# Side-chain replacements in a minibinder against a Leptospira MqsR family toxin

The target is a type II toxin-antitoxin system MqsR family toxin from Leptospira.

Target sequence: MAPTYSLEKIKKLIRENKCGMTVSATKDAFEYFTLNQDEAIEEVLDLKKENFKKTMPSKQVVGLFQDVYKKSISGKDAYIKLQISKKGDAVIISFHDYT

Starting binder sequence: QEEEEEEEEYFDYKQLQKFPASVEGIAKAAIIMVKNGYSIETAVKVFYFNFQGKKLMKEYKKEGKEEEYEKYMKEMNKKIEKAVEEKLNQ

Folding the sequences together gives this model.
Amino acid sequence: MAPTYSLEKIKKLIRENKCGMTVSATKDAFEYFTLNQDEAIEEVLDLKKENFKKTMPSKQVVGLFQDVYKKSISGKDAYIKLQISKKGDAVIISFHDYT
Amino acid sequence: QEEEEEEEEYFDYKQLQKFPASVEGIAKAAIIMVKNGYSIETAVKVFYFNFQGKKLMKEYKKEGKEEEYEKYMKEMNKKIEKAVEEKLNQ
Repeated sequence: MAPTYSLEKIKKLIRENKCGMTVSATKDAFEYFTLNQDEAIEEVLDLKKENFKKTMPSKQVVGLFQDVYKKSISGKDAYIKLQISKKGDAVIISFHDYT
Repeated sequence: QEEEEEEEEYFDYKQLQKFPASVEGIAKAAIIMVKNGYSIETAVKVFYFNFQGKKLMKEYKKEGKEEEYEKYMKEMNKKIEKAVEEKLNQ
């Protein structure tokens, strides 16, 4: 069970400022975890391979896949879904509670 | 003809940095969320928190003024909400 995108490539893109968050992920990071975008991105930079849970197809773009990670943040589990967009940006697609 | 009609819209990190941290700039950013189906109240809460509120929260916590922080954020959110409403009604 391996992610679609190497986590190191995701982190490299983030360090190059080729990254973003969806509108819903931005809202959810604030509402569930009291994190701004910079802080949510830092949580992605701290992800490890062991946090990977599954890959799933995008419902919005045929042929595109998304990787789901689980990470505890302030005692609550976060559902973090990552993608590399067609433009080559690392995108945080989801950042909500894991329940 | 939009070939890549729908990746869900996301905030390009560089483009987010183009909005000034002012009532008008935050209102313009919040309108992006409103066009994605969120209420004005939610959009303003999210963007003001991202632009200034988290930094202010840390500063107020250092001084033990968390109740004043909440009051200030509520007042600023309402001010920015009015700015968003005005822009949407133009």

All structures and effects on binding described here are computed predictions, not measurements.

## Phe49Asn

Phe49, in the binder's third helix, rests against the target's Phe30, Thr34, Leu35 and Asn36. With Phe49Asn, the predicted association deteriorates. No reliable bound arrangement emerges, plausibly because a small amide cannot cover the surface that the ring does.

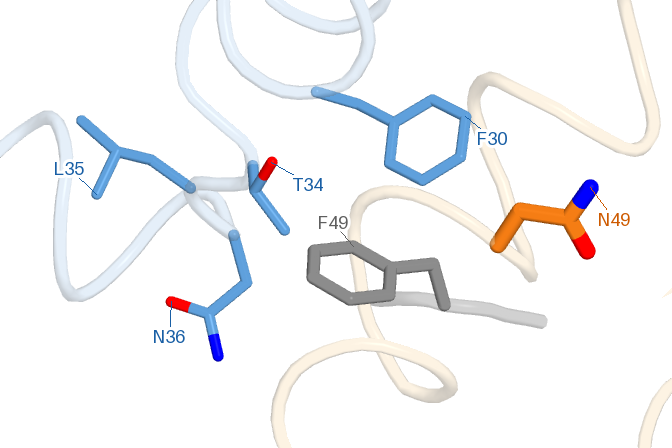
Phe49Asn overlaid on the earlier pose, with the old side chain gray, the new one orange, and target Phe30, Thr34, Leu35 and Asn36 blue. Dashes in these pictures mark polar contacts in a single prediction; the text counts only contacts that most of the models share.

## Tyr13Arg

Tyr13, in the binder's first helix, touches target Asn17 and Cys19 and hydrogen-bonds to Asp38. For predicted binding, Tyr13Arg is highly beneficial, and this candidate becomes the parent sequence.

Arginine keeps a backbone hydrogen bond to target Cys19, hydrogen-bonds to Asn17, reaches Ile41 and forms a salt bridge with Asp38. The binder's Gln17 also gains a hydrogen bond to target Asn17. Giving the carboxylate a charged partner probably explains much of the gain.

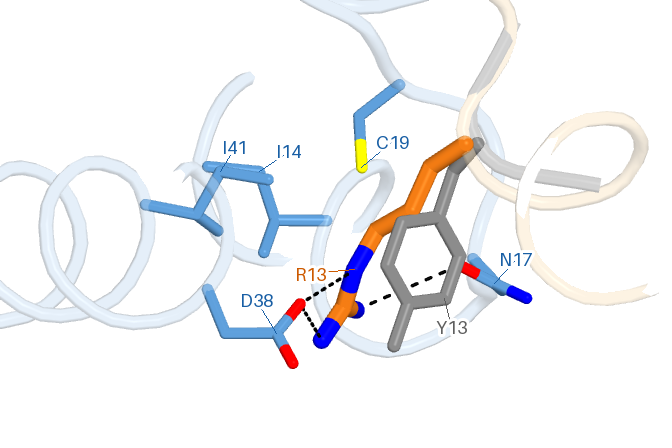
Tyr13Arg beside target Asn17, Cys19, Asp38 and Ile41.

## Asp12Gln/Asn36Arg/Phe49Tyr

The binder's Asp12 lies near the like-charged target Asp89, its Asn36 touches target Val23, and its Phe49 covers the patch around target Phe30. This candidate is predicted to bind far more loosely.

Gln12 hydrogen-bonds to target Asp89, Arg36 still meets target Val23, and Tyr49 bonds to the backbone of target Thr34 but loses Leu35. New hydrogen bonds do not guarantee a gain, though no single replacement can be blamed.

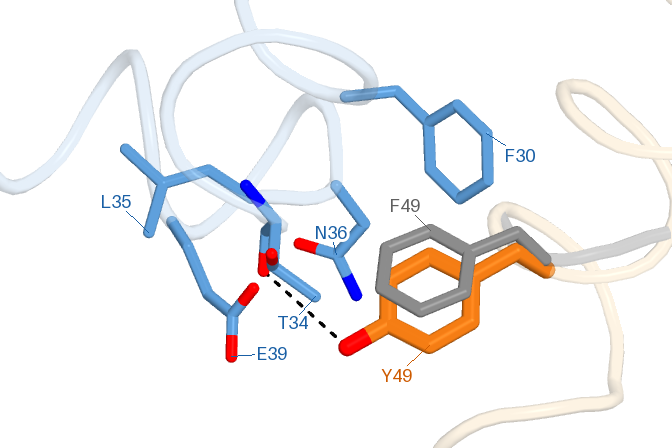
Phe49Tyr beside target Phe30, Thr34, Leu35 and Asn36.

## Glu5Gln/Tyr10Phe/Tyr38Ser

Tyr10, on the binder's strand, lies across target Gly20 to Thr22 and Val91, hydrogen-bonding to Ser85 and Asp89. In the binder's loops, Glu5 grazes the target and Tyr38 meets target Val23 and Lys27. The candidate is expected to bind less tightly than the parent sequence.

Phe10 loses the hydroxyl's bonds, and Ser38 only brushes target Lys27. Either loss could be responsible.

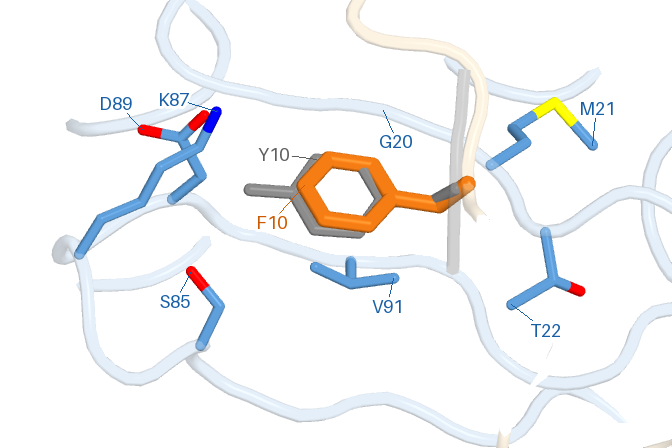
Tyr10Phe among target Gly20, Thr22, Ser85, Asp89 and Val91.

## Val46Asp

Val46, in the binder's third helix, sits against target Lys27 and Phe30. The model suggests that Val46Asp leaves affinity far lower, and it finds no dependable placement for the binder. Burying a carboxylate beside an aromatic ring probably costs more than the nearby lysine repays.

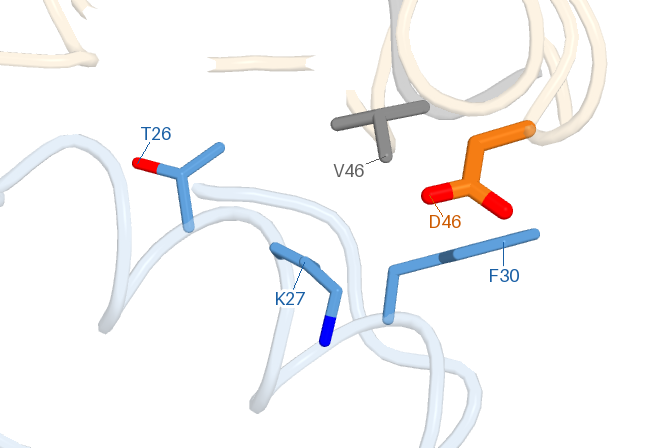
Val46Asp overlaid on the earlier pose, beside target Thr26, Lys27 and Phe30.

## Asp12Ser

Asp12, on the binder's strand, faces possible repulsion from target Asp89. With Asp12Ser, the modelled association weakens. Serine only skims target Cyx19 and Gly20. Target Lys87 is also nearby, so the aspartate may attract more than it repels.

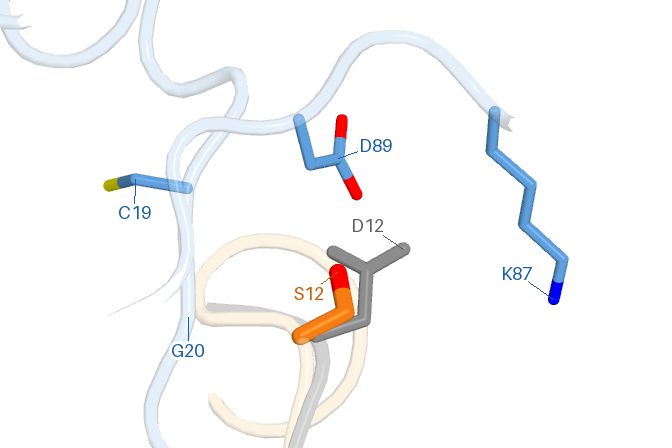
Asp12Ser near target Cys19, Gly20, Lys87 and Asp89.

## Glu4Tyr/Asp12Phe/Lys45Ile

The binder's Glu4 grazes target Gln60, its Asp12 neighbours target Asp89, and its Lys45 brushes target Phe30. For predicted binding, replacing them together is strongly detrimental. The complex is too uncertain for contacts to be read, so the cause remains unresolved.

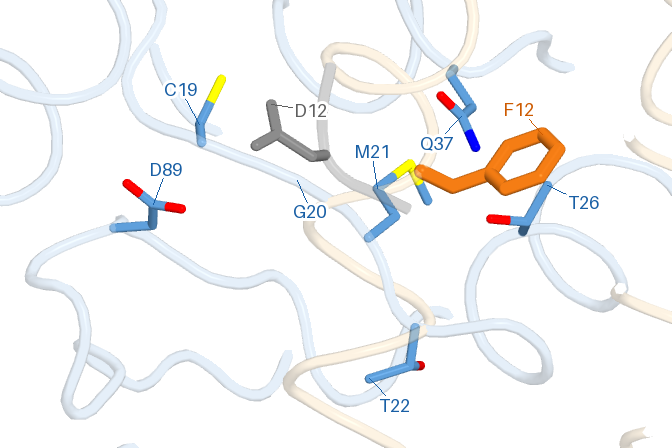
Asp12Phe overlaid on the earlier pose, near target Cys19 to Thr22 and Asp89.

## Lys45Leu

Lys45, in the binder's third helix, has only marginal contact with target Phe30. With leucine there, the binder is predicted to hold the target much more loosely. Leu45 settles against that ring, while the binder's Met33 loses target Lys27. The contacts do not readily explain so large a drop.

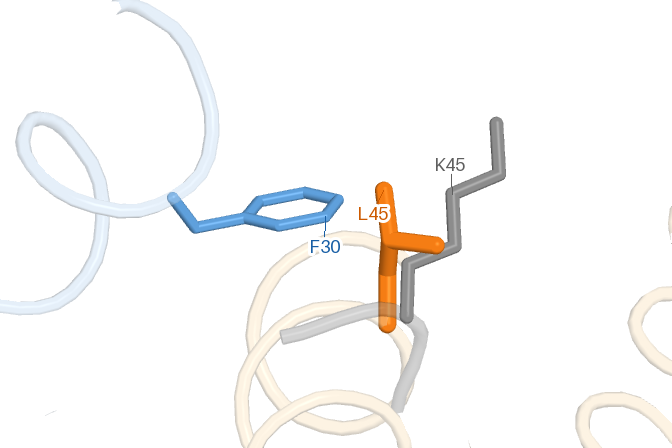
Lys45Leu beside target Phe30.

## Glu6Met/Glu7Ser/Phe49Ala

The binder's Glu6 skims target Gln60 and Val61, its Glu7 engages target Ser85 and Lys86, and its Phe49 spans target Phe30 and Thr34 to Asn36. This candidate is expected to bind far less tightly than the parent sequence.

Met6 finds target Gln83, Val91 and Ile93, but Ser7 gives up a hydrogen bond to target Lys86, and Ala49 reaches only target Phe30. The missing ring is a likely contributor, as with Phe49Asn.

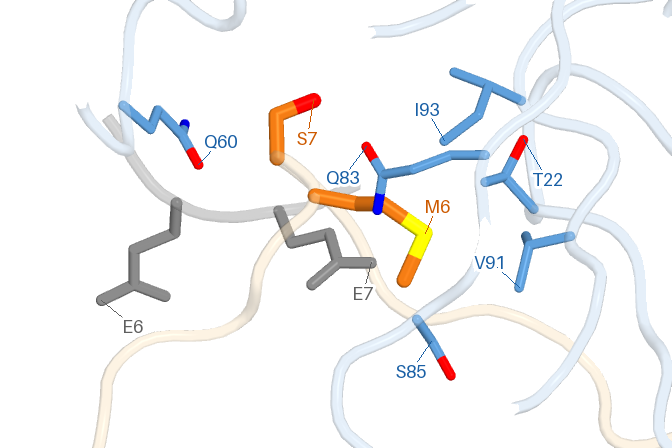
Glu6Met/Glu7Ser near target Gln60, Gln83, Val91 and Ile93, with the old binder overlaid on the new pose.

## Glu5Val/Glu6Asp/Glu9Tyr

In the binder's acidic N-terminal loop, Glu5 and Glu6 graze target Gln60 and Val61, while Glu9 grazes target Thr22 and Val23. The model suggests that these replacements raise affinity, and all are carried into the parent sequence.

Tyr9 lies against target Val23, Asp6 meets target Lys86, and Val5 has no persistent partner. Covering the valine and placing an acid near the lysine may both help, but their effects are not separated.

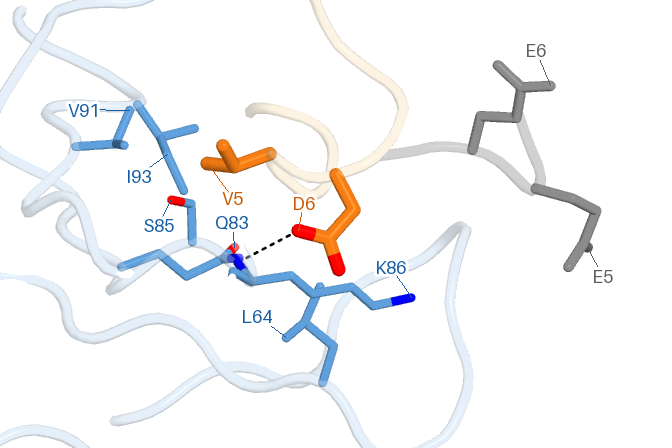
Glu5Val/Glu6Asp near target Leu64, Ser85 and Lys86, with the old binder overlaid on the new pose.

## Tyr38Val

Tyr38 reaches target Val23 and Lys27 from the loop after the binder's second helix. With Tyr38Val, the computed association deteriorates sharply. Valine keeps only the lysine contact, and the binder's Glu8 loses target Thr22. The shorter side chain probably cannot span this surface.

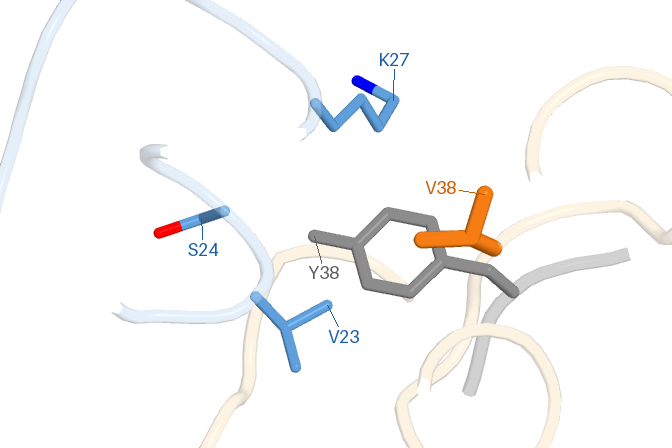
Tyr38Val beside target Val23, Ser24 and Lys27.

## Leu16Met/Gln17Lys/Val46Thr

The binder's Leu16 brushes target Gln37, its Gln17 hydrogen-bonds to target Asn17, and its Val46 contacts target Thr26, Lys27 and Phe30. As far as predicted binding goes, the combination is detrimental.

Met16 stays peripheral, Lys17 loses the hydrogen bond, and Thr46 keeps only target Thr26. Polarity at position 46 is a plausible cause, in line with Val46Asp.

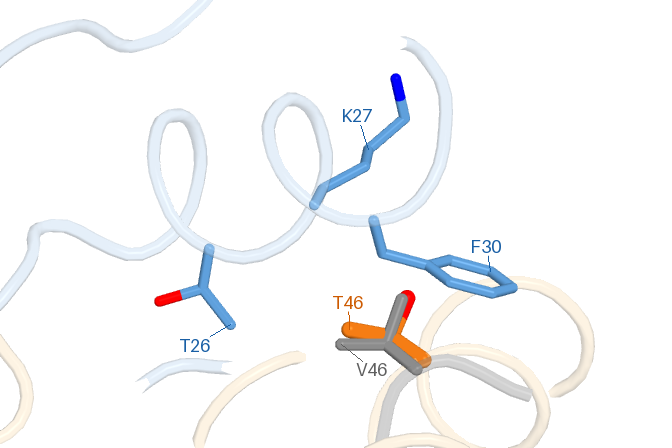
Val46Thr beside target Thr26, Lys27 and Phe30.

## Phe11His

Phe11, on the binder's strand, pairs its backbone with target Met21 and leans on Val23. The histidine candidate is predicted to bind far more loosely. These contacts persist and so do not explain the result, though the more polar ring may be costlier to bury.

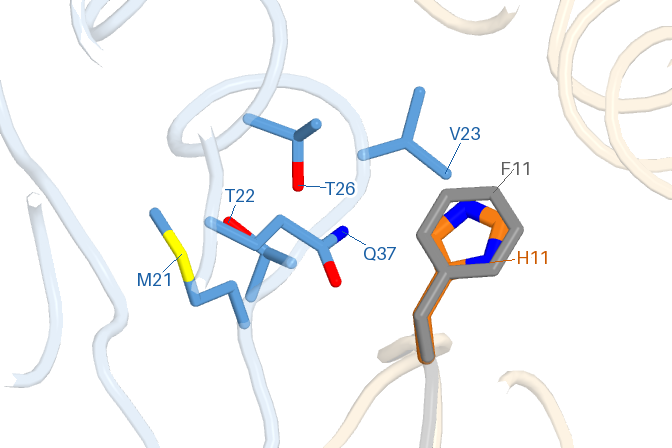
Phe11His beside target Met21, Val23, Thr26 and Gln37.

## Gln17Lys

Gln17, which hydrogen-bonds to target Asn17 from the binder's first helix, is now replaced alone. The candidate is expected to bind about as tightly as the parent sequence, which is retained.

Lysine forms a salt bridge with target Asp38 instead, apparently an even trade. This points to Leu16Met or Val46Thr as the source of the earlier combined loss.

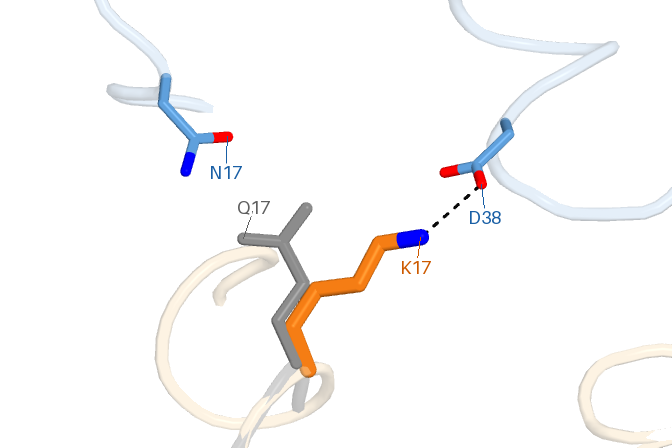
Gln17Lys near target Asn17 and Asp38.

## Glu4Ile

Glu4, in the binder's N-terminal loop, has no lasting contact with the target. The model suggests that Glu4Ile leaves affinity where it was, and it is not adopted. Isoleucine finds no partner either, as expected outside the interface.

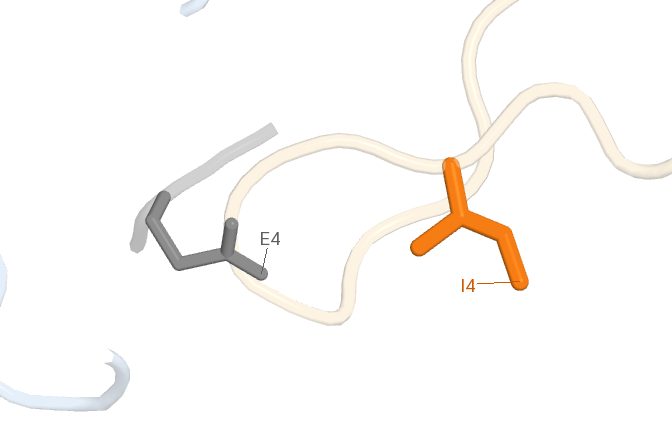
Glu4Ile, with the old binder overlaid on the new pose and no target residue close enough to draw.

## Glu2Gln/Tyr10Trp/Lys45Glu

The binder's Glu2 has no regular partner, its Tyr10 hydrogen-bonds to target Ser85 and Asp89, and its Lys45 skims target Phe30. With these replacements, the predicted association seems to hold, and the parent sequence stays.

Trp10 lacks those bonds but covers target Gly20, Thr22, Lys87, Asp89 and Val91, so a broader ring may compensate. Gln2 remains free and Glu45 marginal.

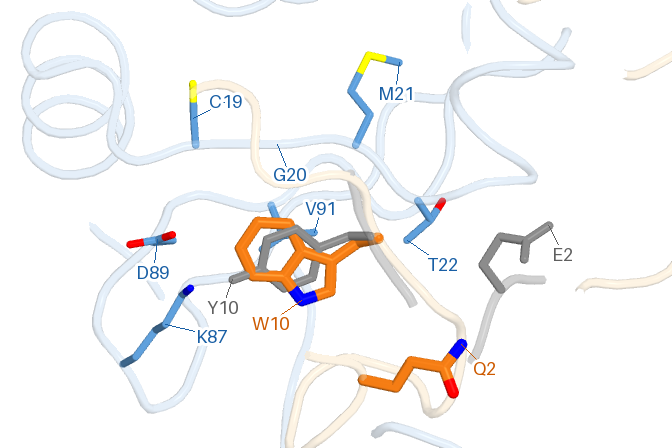
Glu2Gln/Tyr10Trp with target Gly20, Thr22, Lys87, Asp89 and Val91.

## Glu3Ser

Glu3, near the binder's N-terminus, makes no sustained target contact. For computed binding, Glu3Ser is neutral and is not carried forward. Serine only grazes target Lys81, probably too lightly to matter.

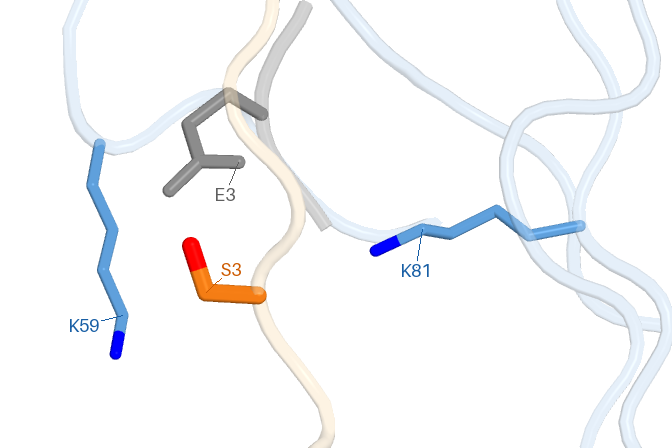
Glu3Ser near target Lys59 and Lys81, with the old binder overlaid on the new pose.

## Val5Leu/Glu7Trp/Val46Ile

The binder's Val5 is unengaged, its Glu7 now brushes target Gln60 and Val61, and its Val46 fits against target Thr26, Lys27 and Phe30. This candidate is predicted to bind much more loosely.

Leu5 stays free and Trp7 skims target Val23. Ile46 loses target Thr26, and the binder's Met33 loses target Lys27. Isoleucine may overfill a snug site, although it is not tested alone.

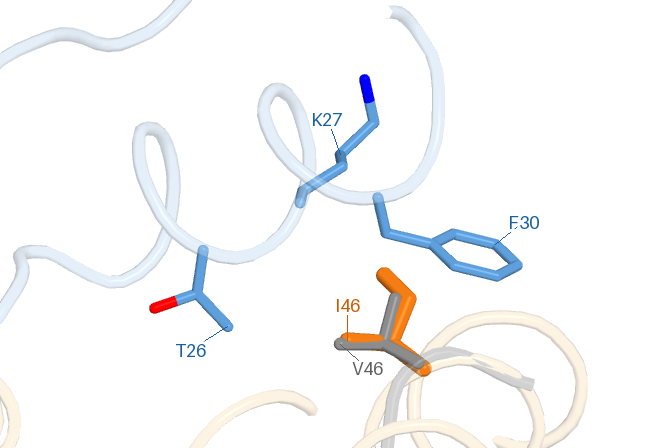
Val46Ile beside target Thr26, Lys27 and Phe30.

## Glu3Arg/Met33Ser/Lys54Arg

The binder's Glu3 is unengaged, while Met33 in its second helix touches target Val23 and Lys27. Lys54, in its third helix, bonds to the backbone of target Thr34 and forms a salt bridge with Glu39. The candidate is expected to bind far less tightly than the parent sequence.

Arg54 preserves those interactions, and Arg3 adds a backbone hydrogen bond to target Ser24. However, Ser33 loses target Lys27, and the binder's Glu8, Asn36 and Val46 also shed contacts. Removing methionine may loosen the surrounding packing, though its effect is not isolated.

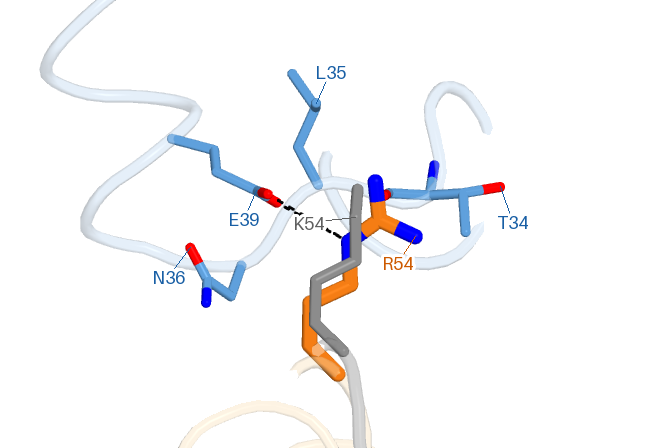
Lys54Arg beside target Thr34, Leu35, Asn36 and Glu39.

## What the target asks of a binder

The best design carries Glu5Val/Glu6Asp/Glu9Tyr/Tyr13Arg. Its interface is modelled with confidence, and it is predicted to bind far better than the starting binder.

Final sequence: QEEEVDEEYYFDRKQLQKFPASVEGIAKAAIIMVKNGYSIETAVKVFYFNFQGKKLMKEYKKEGKEEEYEKYMKEMNKKIEKAVEEKLNQ

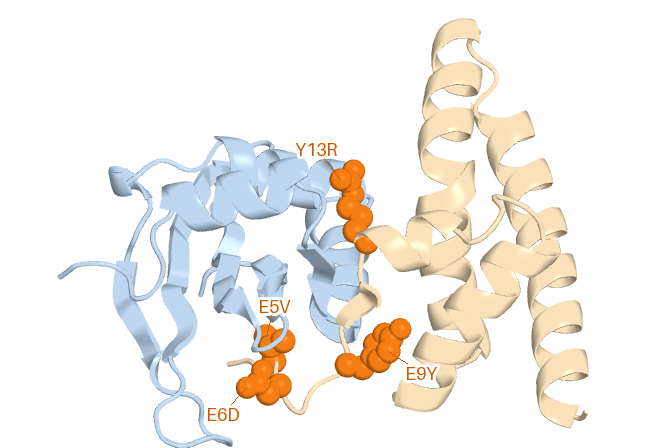
The final complex, with the target pale blue, the binder pale orange and the side chains of Glu5Val/Glu6Asp/Glu9Tyr/Tyr13Arg as orange spheres.

The predictions favor a binder whose backbone pairs with target Cys19 and Met21, with arginine at position 13 to meet target Asp38. Along the binder's strand they favor a large aromatic residue at 10, phenylalanine at 11 and aspartate at 12, which forms a salt bridge with target Lys87 in the final complex.

They also favor close nonpolar cover of the target helix bearing Val23, Lys27 and Phe30. The binder supplies this through Tyr38, a compact Val46 and Phe49, probably helped by Met33 and by Tyr9, which arrives together with Val5 and Asp6.

The changes to avoid, on these predictions, are small side chains at binder positions 38 and 49, polar ones at 11 and 46, loss of the acid at 12, and leucine at 45. Single replacements at positions 3 and 4 make little difference, and an added contact is not in itself a sign of better predicted binding.